# Nanobody variants against a bacterial Roadblock/LAMTOR2 domain-containing protein

Target, the Roadblock/LAMTOR2 domain-containing protein: MEEVLRKLDKEMGVTGSAIVSKDGLIIASALDQDEESIAGMAASVFQNASTTSGIMAIGTIGMITLEGDKGKAFMIDLPDAFLVVLTNSEVNLGRLRIEIRKAANQLRTQM

Starting nanobody, numbered sequentially along the chain: DVQLVESGGGLVQPGGSLRLSCAASESISSIRRLAWYRQGPGEQRELVAVINSYGDTNYADSVKGRFTISRDNAKNMVYLLMSNLRPEDTAVYYCNREPPGPWGQGTQVTVSS

All structures and binding outcomes here are computational predictions, and none has been measured.

## CDR3 and CDR2 contacts

The edit p.Arg97Phe replaces a CDR3 arginine that only grazes target Asp32 and Gln33. Binding-wise, the variant is predicted to be severely impaired. No reliable complex emerges, so the new contacts are unknown. The arginine's charge may matter near the acidic target loop more than its slight contact suggests, or the ring may fit poorly.

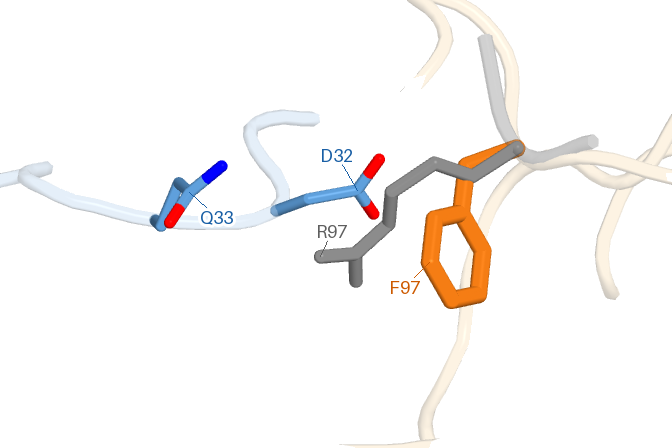
The p.Arg97Phe site with target Asp32 and Gln33, showing the old side chain in gray, the new one in orange and target residues in blue. Throughout, dashed lines are the polar contacts of just the one model drawn; only those that persist from model to model count as bonds in the text.

In CDR2, p.Tyr59Ile changes a tyrosine in marginal contact with target Met12. In comparison to the reference (the best design so far, here the starting nanobody), the variant shows a loss of predicted affinity. Isoleucine makes the same marginal contact, so the contacts do not explain the loss.

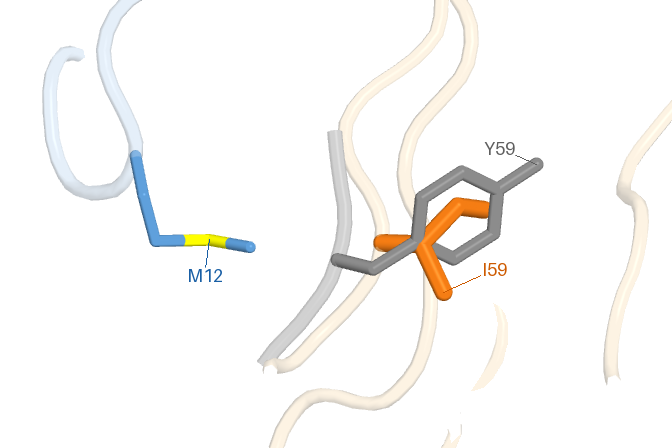
The p.Tyr59Ile site beside target Met12.

The edit p.Asp56Gln replaces a CDR2 aspartate that forms a salt bridge with target Arg6 and rests against target Lys10. Once it is introduced, the nanobody is expected to become a much weaker binder. Its placement on the target is uncertain. Neutral glutamine cannot form a salt bridge, which suggests that this basic patch of helix favors a negative charge.

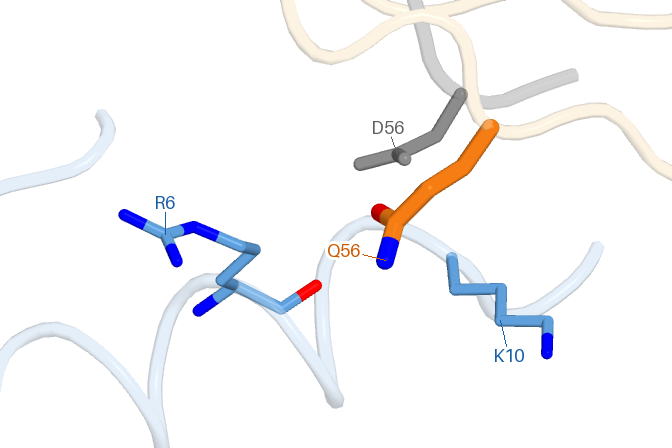
The p.Asp56Gln site with target Arg6 and Lys10.

## CDR1 and CDR2 position 54

The next variant combines p.Arg32Asn and p.Tyr54Gly. In CDR1, Arg32 forms salt bridges with target Asp9 and Asp32 and hydrogen bonds to the target backbone at Thr15 and Ala30; in CDR2, Tyr54 lies against target Arg6. The predicted annotation for the pair is strongly affinity-reducing. No dependable binding mode is found. Both replacements probably shorten the binder's reach, but their effects cannot be separated.

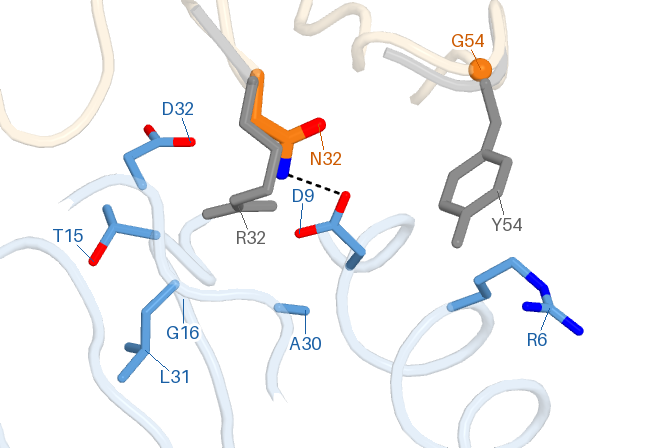
The p.Arg32Asn and p.Tyr54Gly sites with target residues including Arg6, Asp9, Thr15, Ala30 and Asp32.

Within CDR1, p.Ser30Pro and p.Arg32Lys together replace a serine that brushes target Asp32 and the arginine that bridges target Asp9 and Asp32. Modelled binding is impaired. Binder Lys32 contacts target Leu31 and Asp32 and pairs with target Glu35, while binder Arg97 gains a salt bridge to target Asp32. Lysine may be an incomplete substitute for arginine's branched hydrogen-bonding group, or proline may constrain the loop.

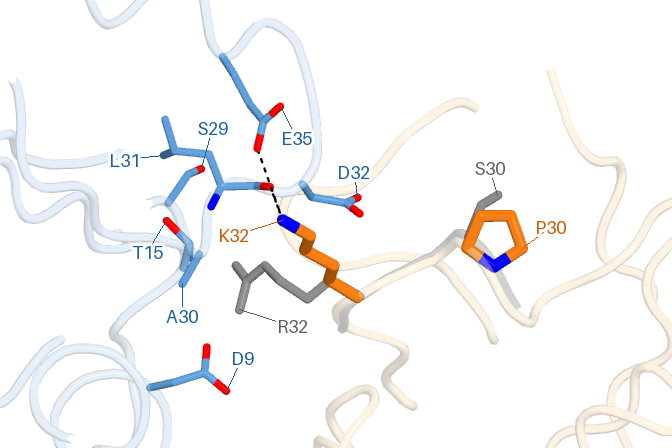
The p.Ser30Pro and p.Arg32Lys sites with target residues including Asp9, Leu31, Asp32 and Glu35.

Another pair, p.Ser30Val and p.Tyr54Trp, changes the same serine near target Asp32 and the tyrosine against target Arg6. Compared with the reference, this binder shows a gain in predicted affinity, and both edits are carried forward into a new reference. Binder Val30 remains peripheral, whereas Trp54 donates a hydrogen bond to target Glu2 and lies across target Glu2, Arg6, Asp9 and Ala30. The broad indole ring is a plausible source of the gain, although this variant does not isolate it.

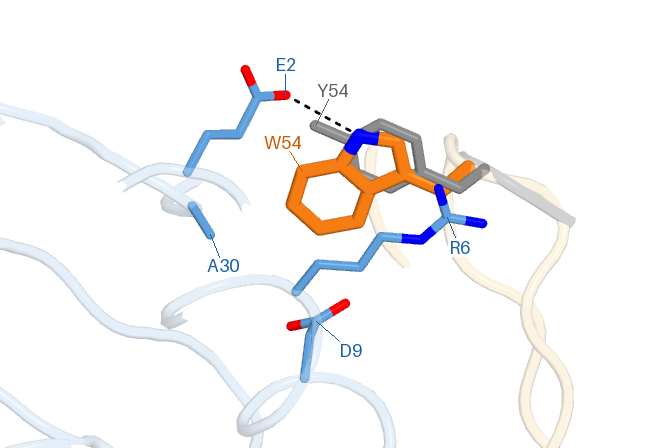
The p.Tyr54Trp site with target Glu2, Arg6, Asp9 and Ala30.

## Around target Asp9, Thr15 and Asp32

The reversion p.Trp54Tyr is paired with p.Glu98Met, replacing the indole that spans the target helix and a CDR3 glutamate resting on target Thr15. With both introduced, the nanobody becomes a weaker binder in the prediction. Binder Tyr54 touches only target Arg6, and Met98 reaches target Gly13 as well as Thr15. Binder Arg32 gains packing against target Asp32 but loses its hydrogen bond to the target Thr15 backbone. Reduced aromatic coverage may be responsible, though methionine could also contribute.

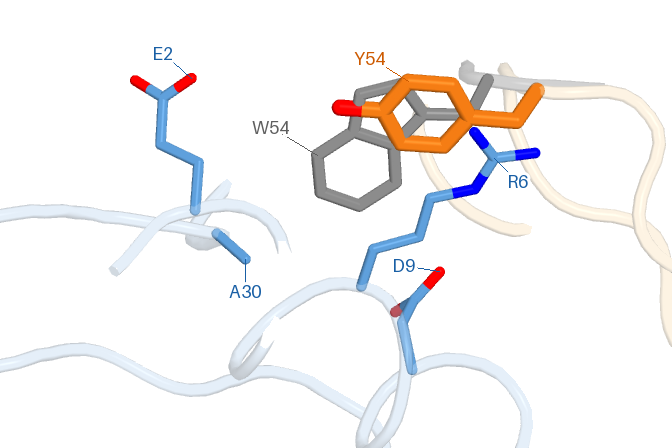
The p.Trp54Tyr site with target Glu2, Arg6, Asp9 and Ala30.

The edits p.Arg32His and p.Pro99Leu replace the arginine linking target Asp9 and Asp32 and a CDR3 proline that skims target Thr15. The computed annotation is strongly affinity-reducing. The complex is too uncertain for contacts to be assigned. Histidine is shorter than arginine and mostly neutral, and losing proline may loosen CDR3, so either edit could be responsible.

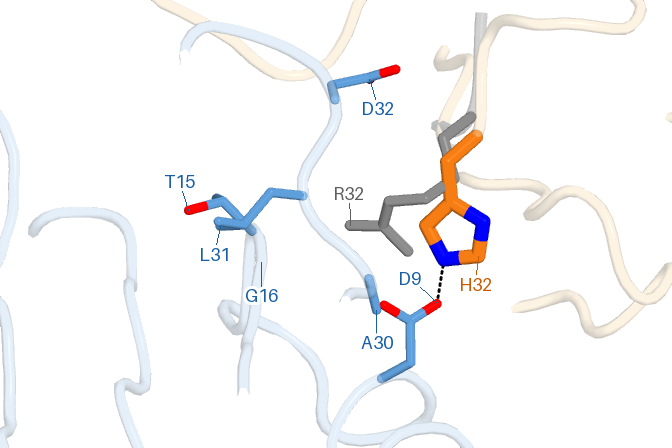
The p.Arg32His site with target residues including Asp9, Thr15, Ala30 and Asp32.

On its own, p.Arg32Tyr replaces that same salt-bridging arginine with an aromatic residue. In terms of predicted binding, the variant is greatly impaired. It has no trustworthy placement on the target. This single edit shows that binder position 32 is sensitive in itself, probably because a rigid, neutral ring suits neither the nearby carboxylates nor the backbone oxygens as well as arginine does.

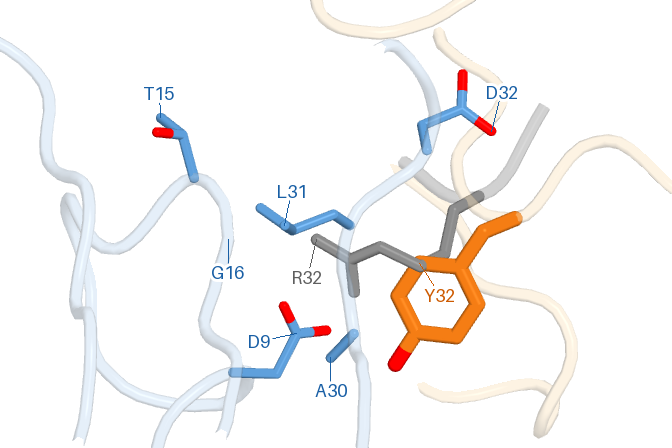
The p.Arg32Tyr site with target residues including Asp9, Thr15, Ala30 and Asp32.

The edit p.Pro99Ser changes only the CDR3 proline at the edge of target Thr15. Relative to the reference, the binder shows a large loss of computed affinity. Serine makes equally slight contact, and binder Arg33 and Glu98 even gain hydrogen bonds to the target backbone at Glu11 and Gly13, respectively. These contacts do not account for the loss; proline may instead be holding CDR3 in a useful shape.

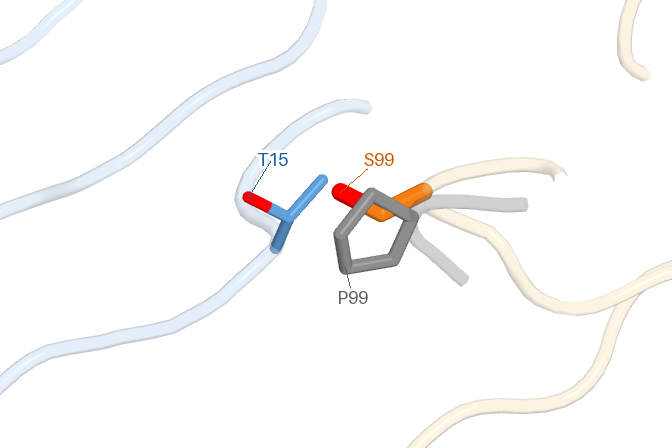
The p.Pro99Ser site beside target Thr15.

In CDR1, p.Arg33Lys replaces an arginine that forms a salt bridge with target Asp9, lies against target Thr15 and hydrogen-bonds to the target backbone at Asp9 and Val14. Once it is introduced, the nanobody is predicted to bind about as tightly as before, and the reference keeps Arg33. Lysine bonds to the target backbone at Asp9, Glu11 and Val14. Binder Val50 also gains contact with target Met12, and binder Asp56 pairs with target Lys10. These additions may offset the lost salt bridge.

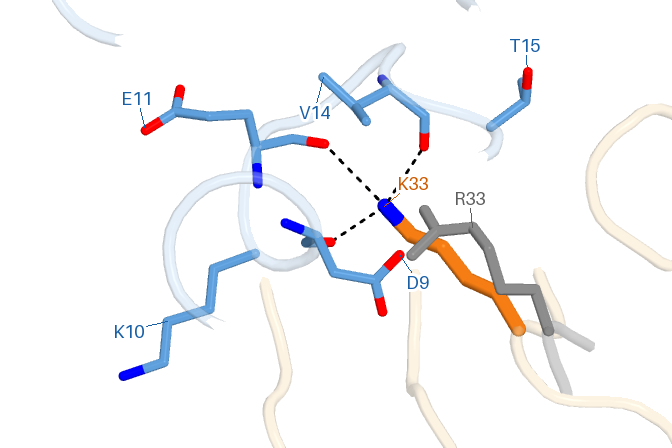
The p.Arg33Lys site with target Asp9, Lys10, Glu11, Val14 and Thr15.

The edit p.Arg97Thr puts a small polar residue in place of the CDR3 arginine bordering target Asp32 and Gln33. Its predicted annotation is affinity-reducing. Threonine makes no persistent contact with the target. As phenylalanine is also unfavorable here, a long, positive side chain appears useful near target Asp32.

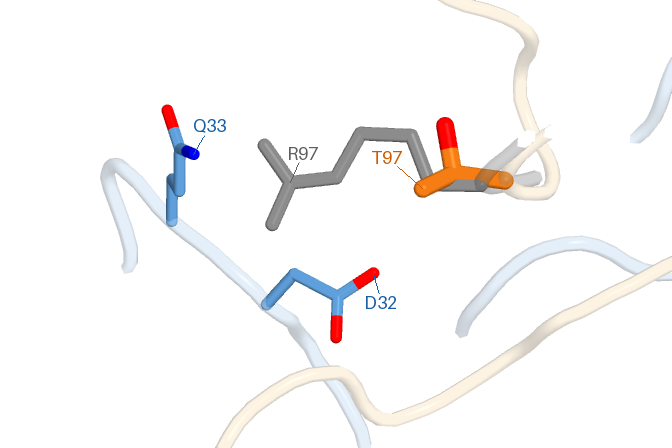
The p.Arg97Thr site with target Asp32 and Gln33.

With p.Trp54His, a smaller ring replaces the CDR2 indole that covers target Glu2, Arg6, Asp9 and Ala30. Binding-wise, the modelled variant is heavily impaired. Histidine retains only the contact with target Arg6. An aromatic ring with a hydrogen-bond donor thus seems insufficient without tryptophan's reach.

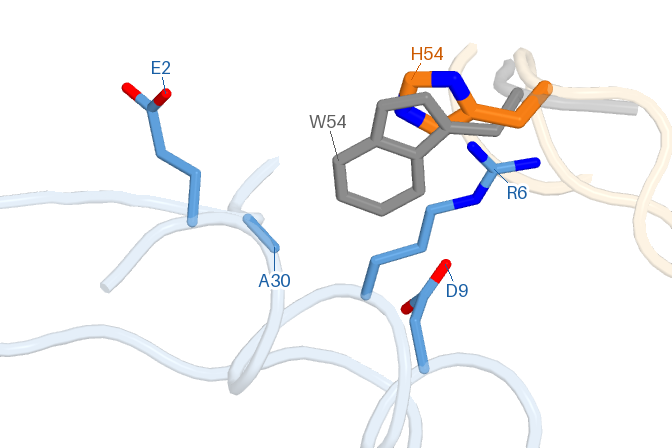
The p.Trp54His site with target Glu2, Arg6, Asp9 and Ala30.

Together, p.Arg32Trp and p.Arg33Leu replace both CDR1 arginines, which between them engage target Asp9, Asp32 and the nearby backbone. Against the reference, this binder shows a steep drop in expected affinity. No credible bound arrangement is obtained. Hydrophobic side chains are probably a poor match for this acidic, polar surface, although each edit's share is unknown.

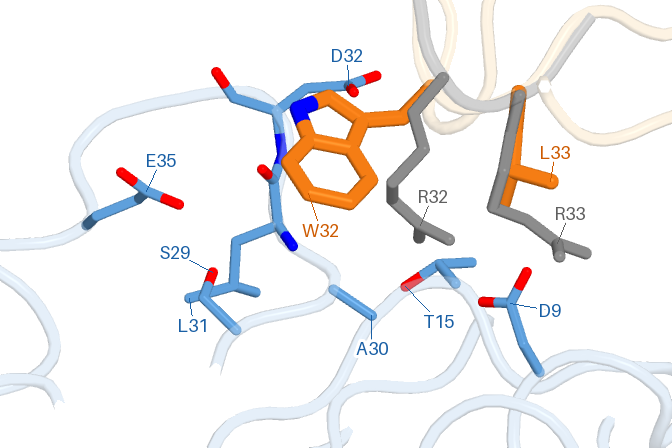
The p.Arg32Trp and p.Arg33Leu variant laid onto the earlier design's pose, with target residues including Asp9, Thr15, Asp32 and Glu35.

The edit p.Trp54Gln exchanges the indole, with its broad packing and hydrogen bond to target Glu2, for a flexible amide. With glutamine in place, the nanobody is predicted to become a far weaker binder. Like histidine and tyrosine, glutamine touches only target Arg6, which supports the inference that this position benefits from a large, flat surface.

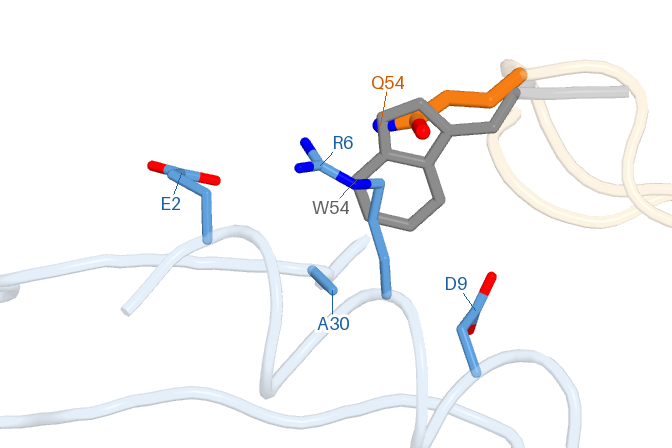
The p.Trp54Gln site with target Glu2, Arg6, Asp9 and Ala30.

## The target strands and adjoining loops

In CDR3, p.Glu98Leu replaces the glutamate lying against target Thr15. The computed annotation is affinity-enhancing, and Leu98 joins Val30 and Trp54 in the reference. Leucine keeps the contact with target Thr15 while the CDR1 contacts rearrange. Binder Arg32 gives up its salt bridge to target Asp9 and its bonds to the target backbone at Thr15 and Ala30, gaining a bond to the backbone of target Ser29 and packing against target Asp32. Binder Arg33 now bonds to the target Thr15 backbone.

Removing a negative charge near an acidic surface may help, as may leucine's branched shape. Methionine also removes that charge, but it is tested only alongside p.Trp54Tyr, which could mask a benefit.

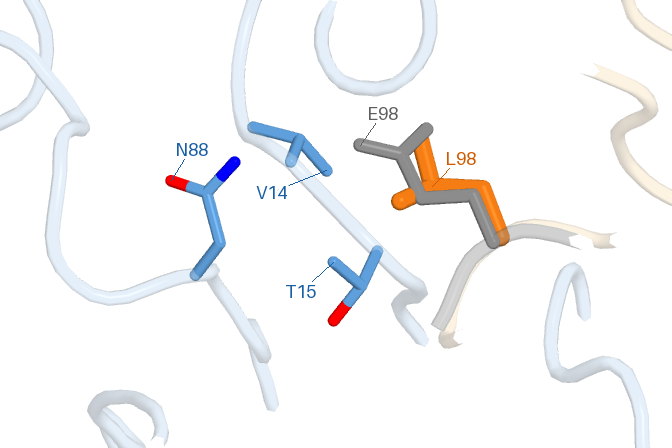
The p.Glu98Leu site with target Val14, Thr15 and Asn88.

The edit p.Arg32Ser shortens the CDR1 arginine, which in this reference runs along target Ser29 to Asp32 and forms a salt bridge with target Glu35. Predicted binding is sharply impaired. Serine keeps only a main-chain hydrogen bond to target Asp32, and binder Arg97 loses contact with target Gln33. Arginine's length and charge appear to matter in this arrangement too.

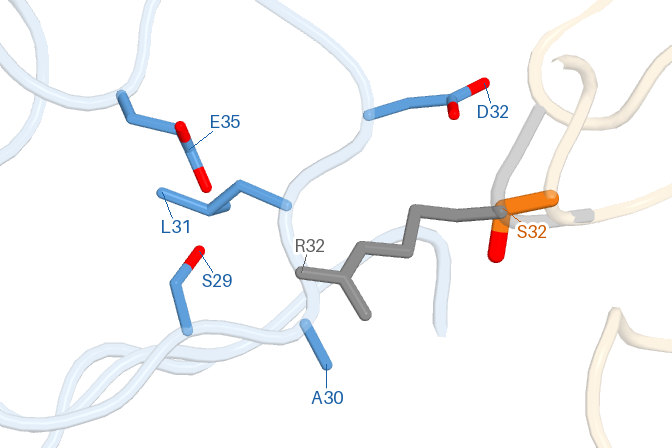
The p.Arg32Ser site with target Ser29, Ala30, Leu31, Asp32 and Glu35.

In CDR2, p.Val50Tyr enlarges a valine that sits against target Met12. In comparison to the reference, the binder shows a loss of modelled affinity. Tyrosine keeps that contact and adds hydrogen bonds to the target backbone at Asp9, Lys10 and Glu11, so the contacts alone do not explain the result. Crowding, or the cost of stripping water from polar groups, may outweigh the new bonds.

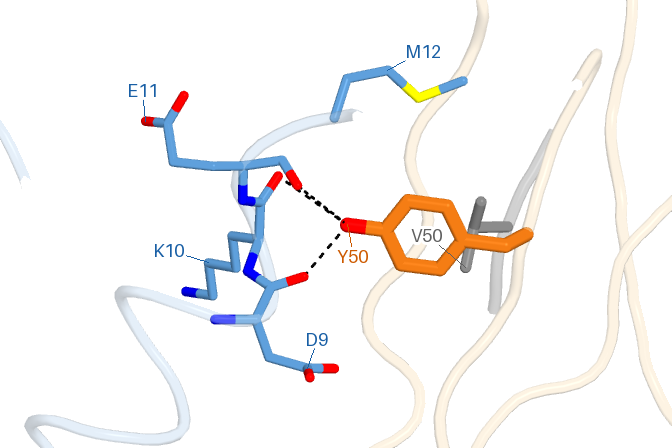
The p.Val50Tyr site with target Asp9, Lys10, Glu11 and Met12.

## The whole interface

The best design overall carries p.Ser30Val, p.Tyr54Trp and p.Glu98Leu. It is predicted to bind far better than the starting nanobody, and its interface is modelled with confidence.

Final nanobody: DVQLVESGGGLVQPGGSLRLSCAASESISVIRRLAWYRQGPGEQRELVAVINSWGDTNYADSVKGRFTISRDNAKNMVYLLMSNLRPEDTAVYYCNRLPPGPWGQGTQVTVSS

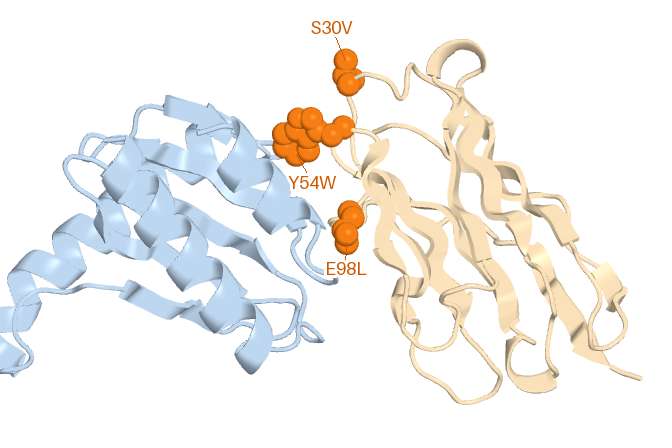
The final complex, with the target in pale blue, the binder in pale orange and side chains that differ from the start as orange spheres.

The predictions favor a binder that brings long, positive side chains to the target's acidic residues and exposed backbone. Arginine is preferred at binder position 32, along the target loop leading to Glu35, and every variant lacking it fares worse. Binder position 33, near target Asp9, accepts arginine or lysine. Binder position 97 also favors arginine, which pairs with target Asp32 in the final complex.

Along the target's first helix, the predictions favor tryptophan at binder position 54 for broad coverage and aspartate at 56 opposite target Arg6. Against target Thr15, they favor leucine over glutamate at binder position 98 and proline at 99. Near target Met12, binder Val50 and Tyr59 are preferred to the replacements tried. Binder Leu47 and Asn58 also touch that methionine, and binder Asn52 hydrogen-bonds to target Asp9, but these positions are untested.

The changes to avoid, on these predictions, are neutralizing the interface arginines or Asp56, shrinking Trp54, putting a bulky ring at position 50 and replacing Pro99. A binder residue with little direct contact is not necessarily free to change, and extra hydrogen bonds do not by themselves raise predicted affinity.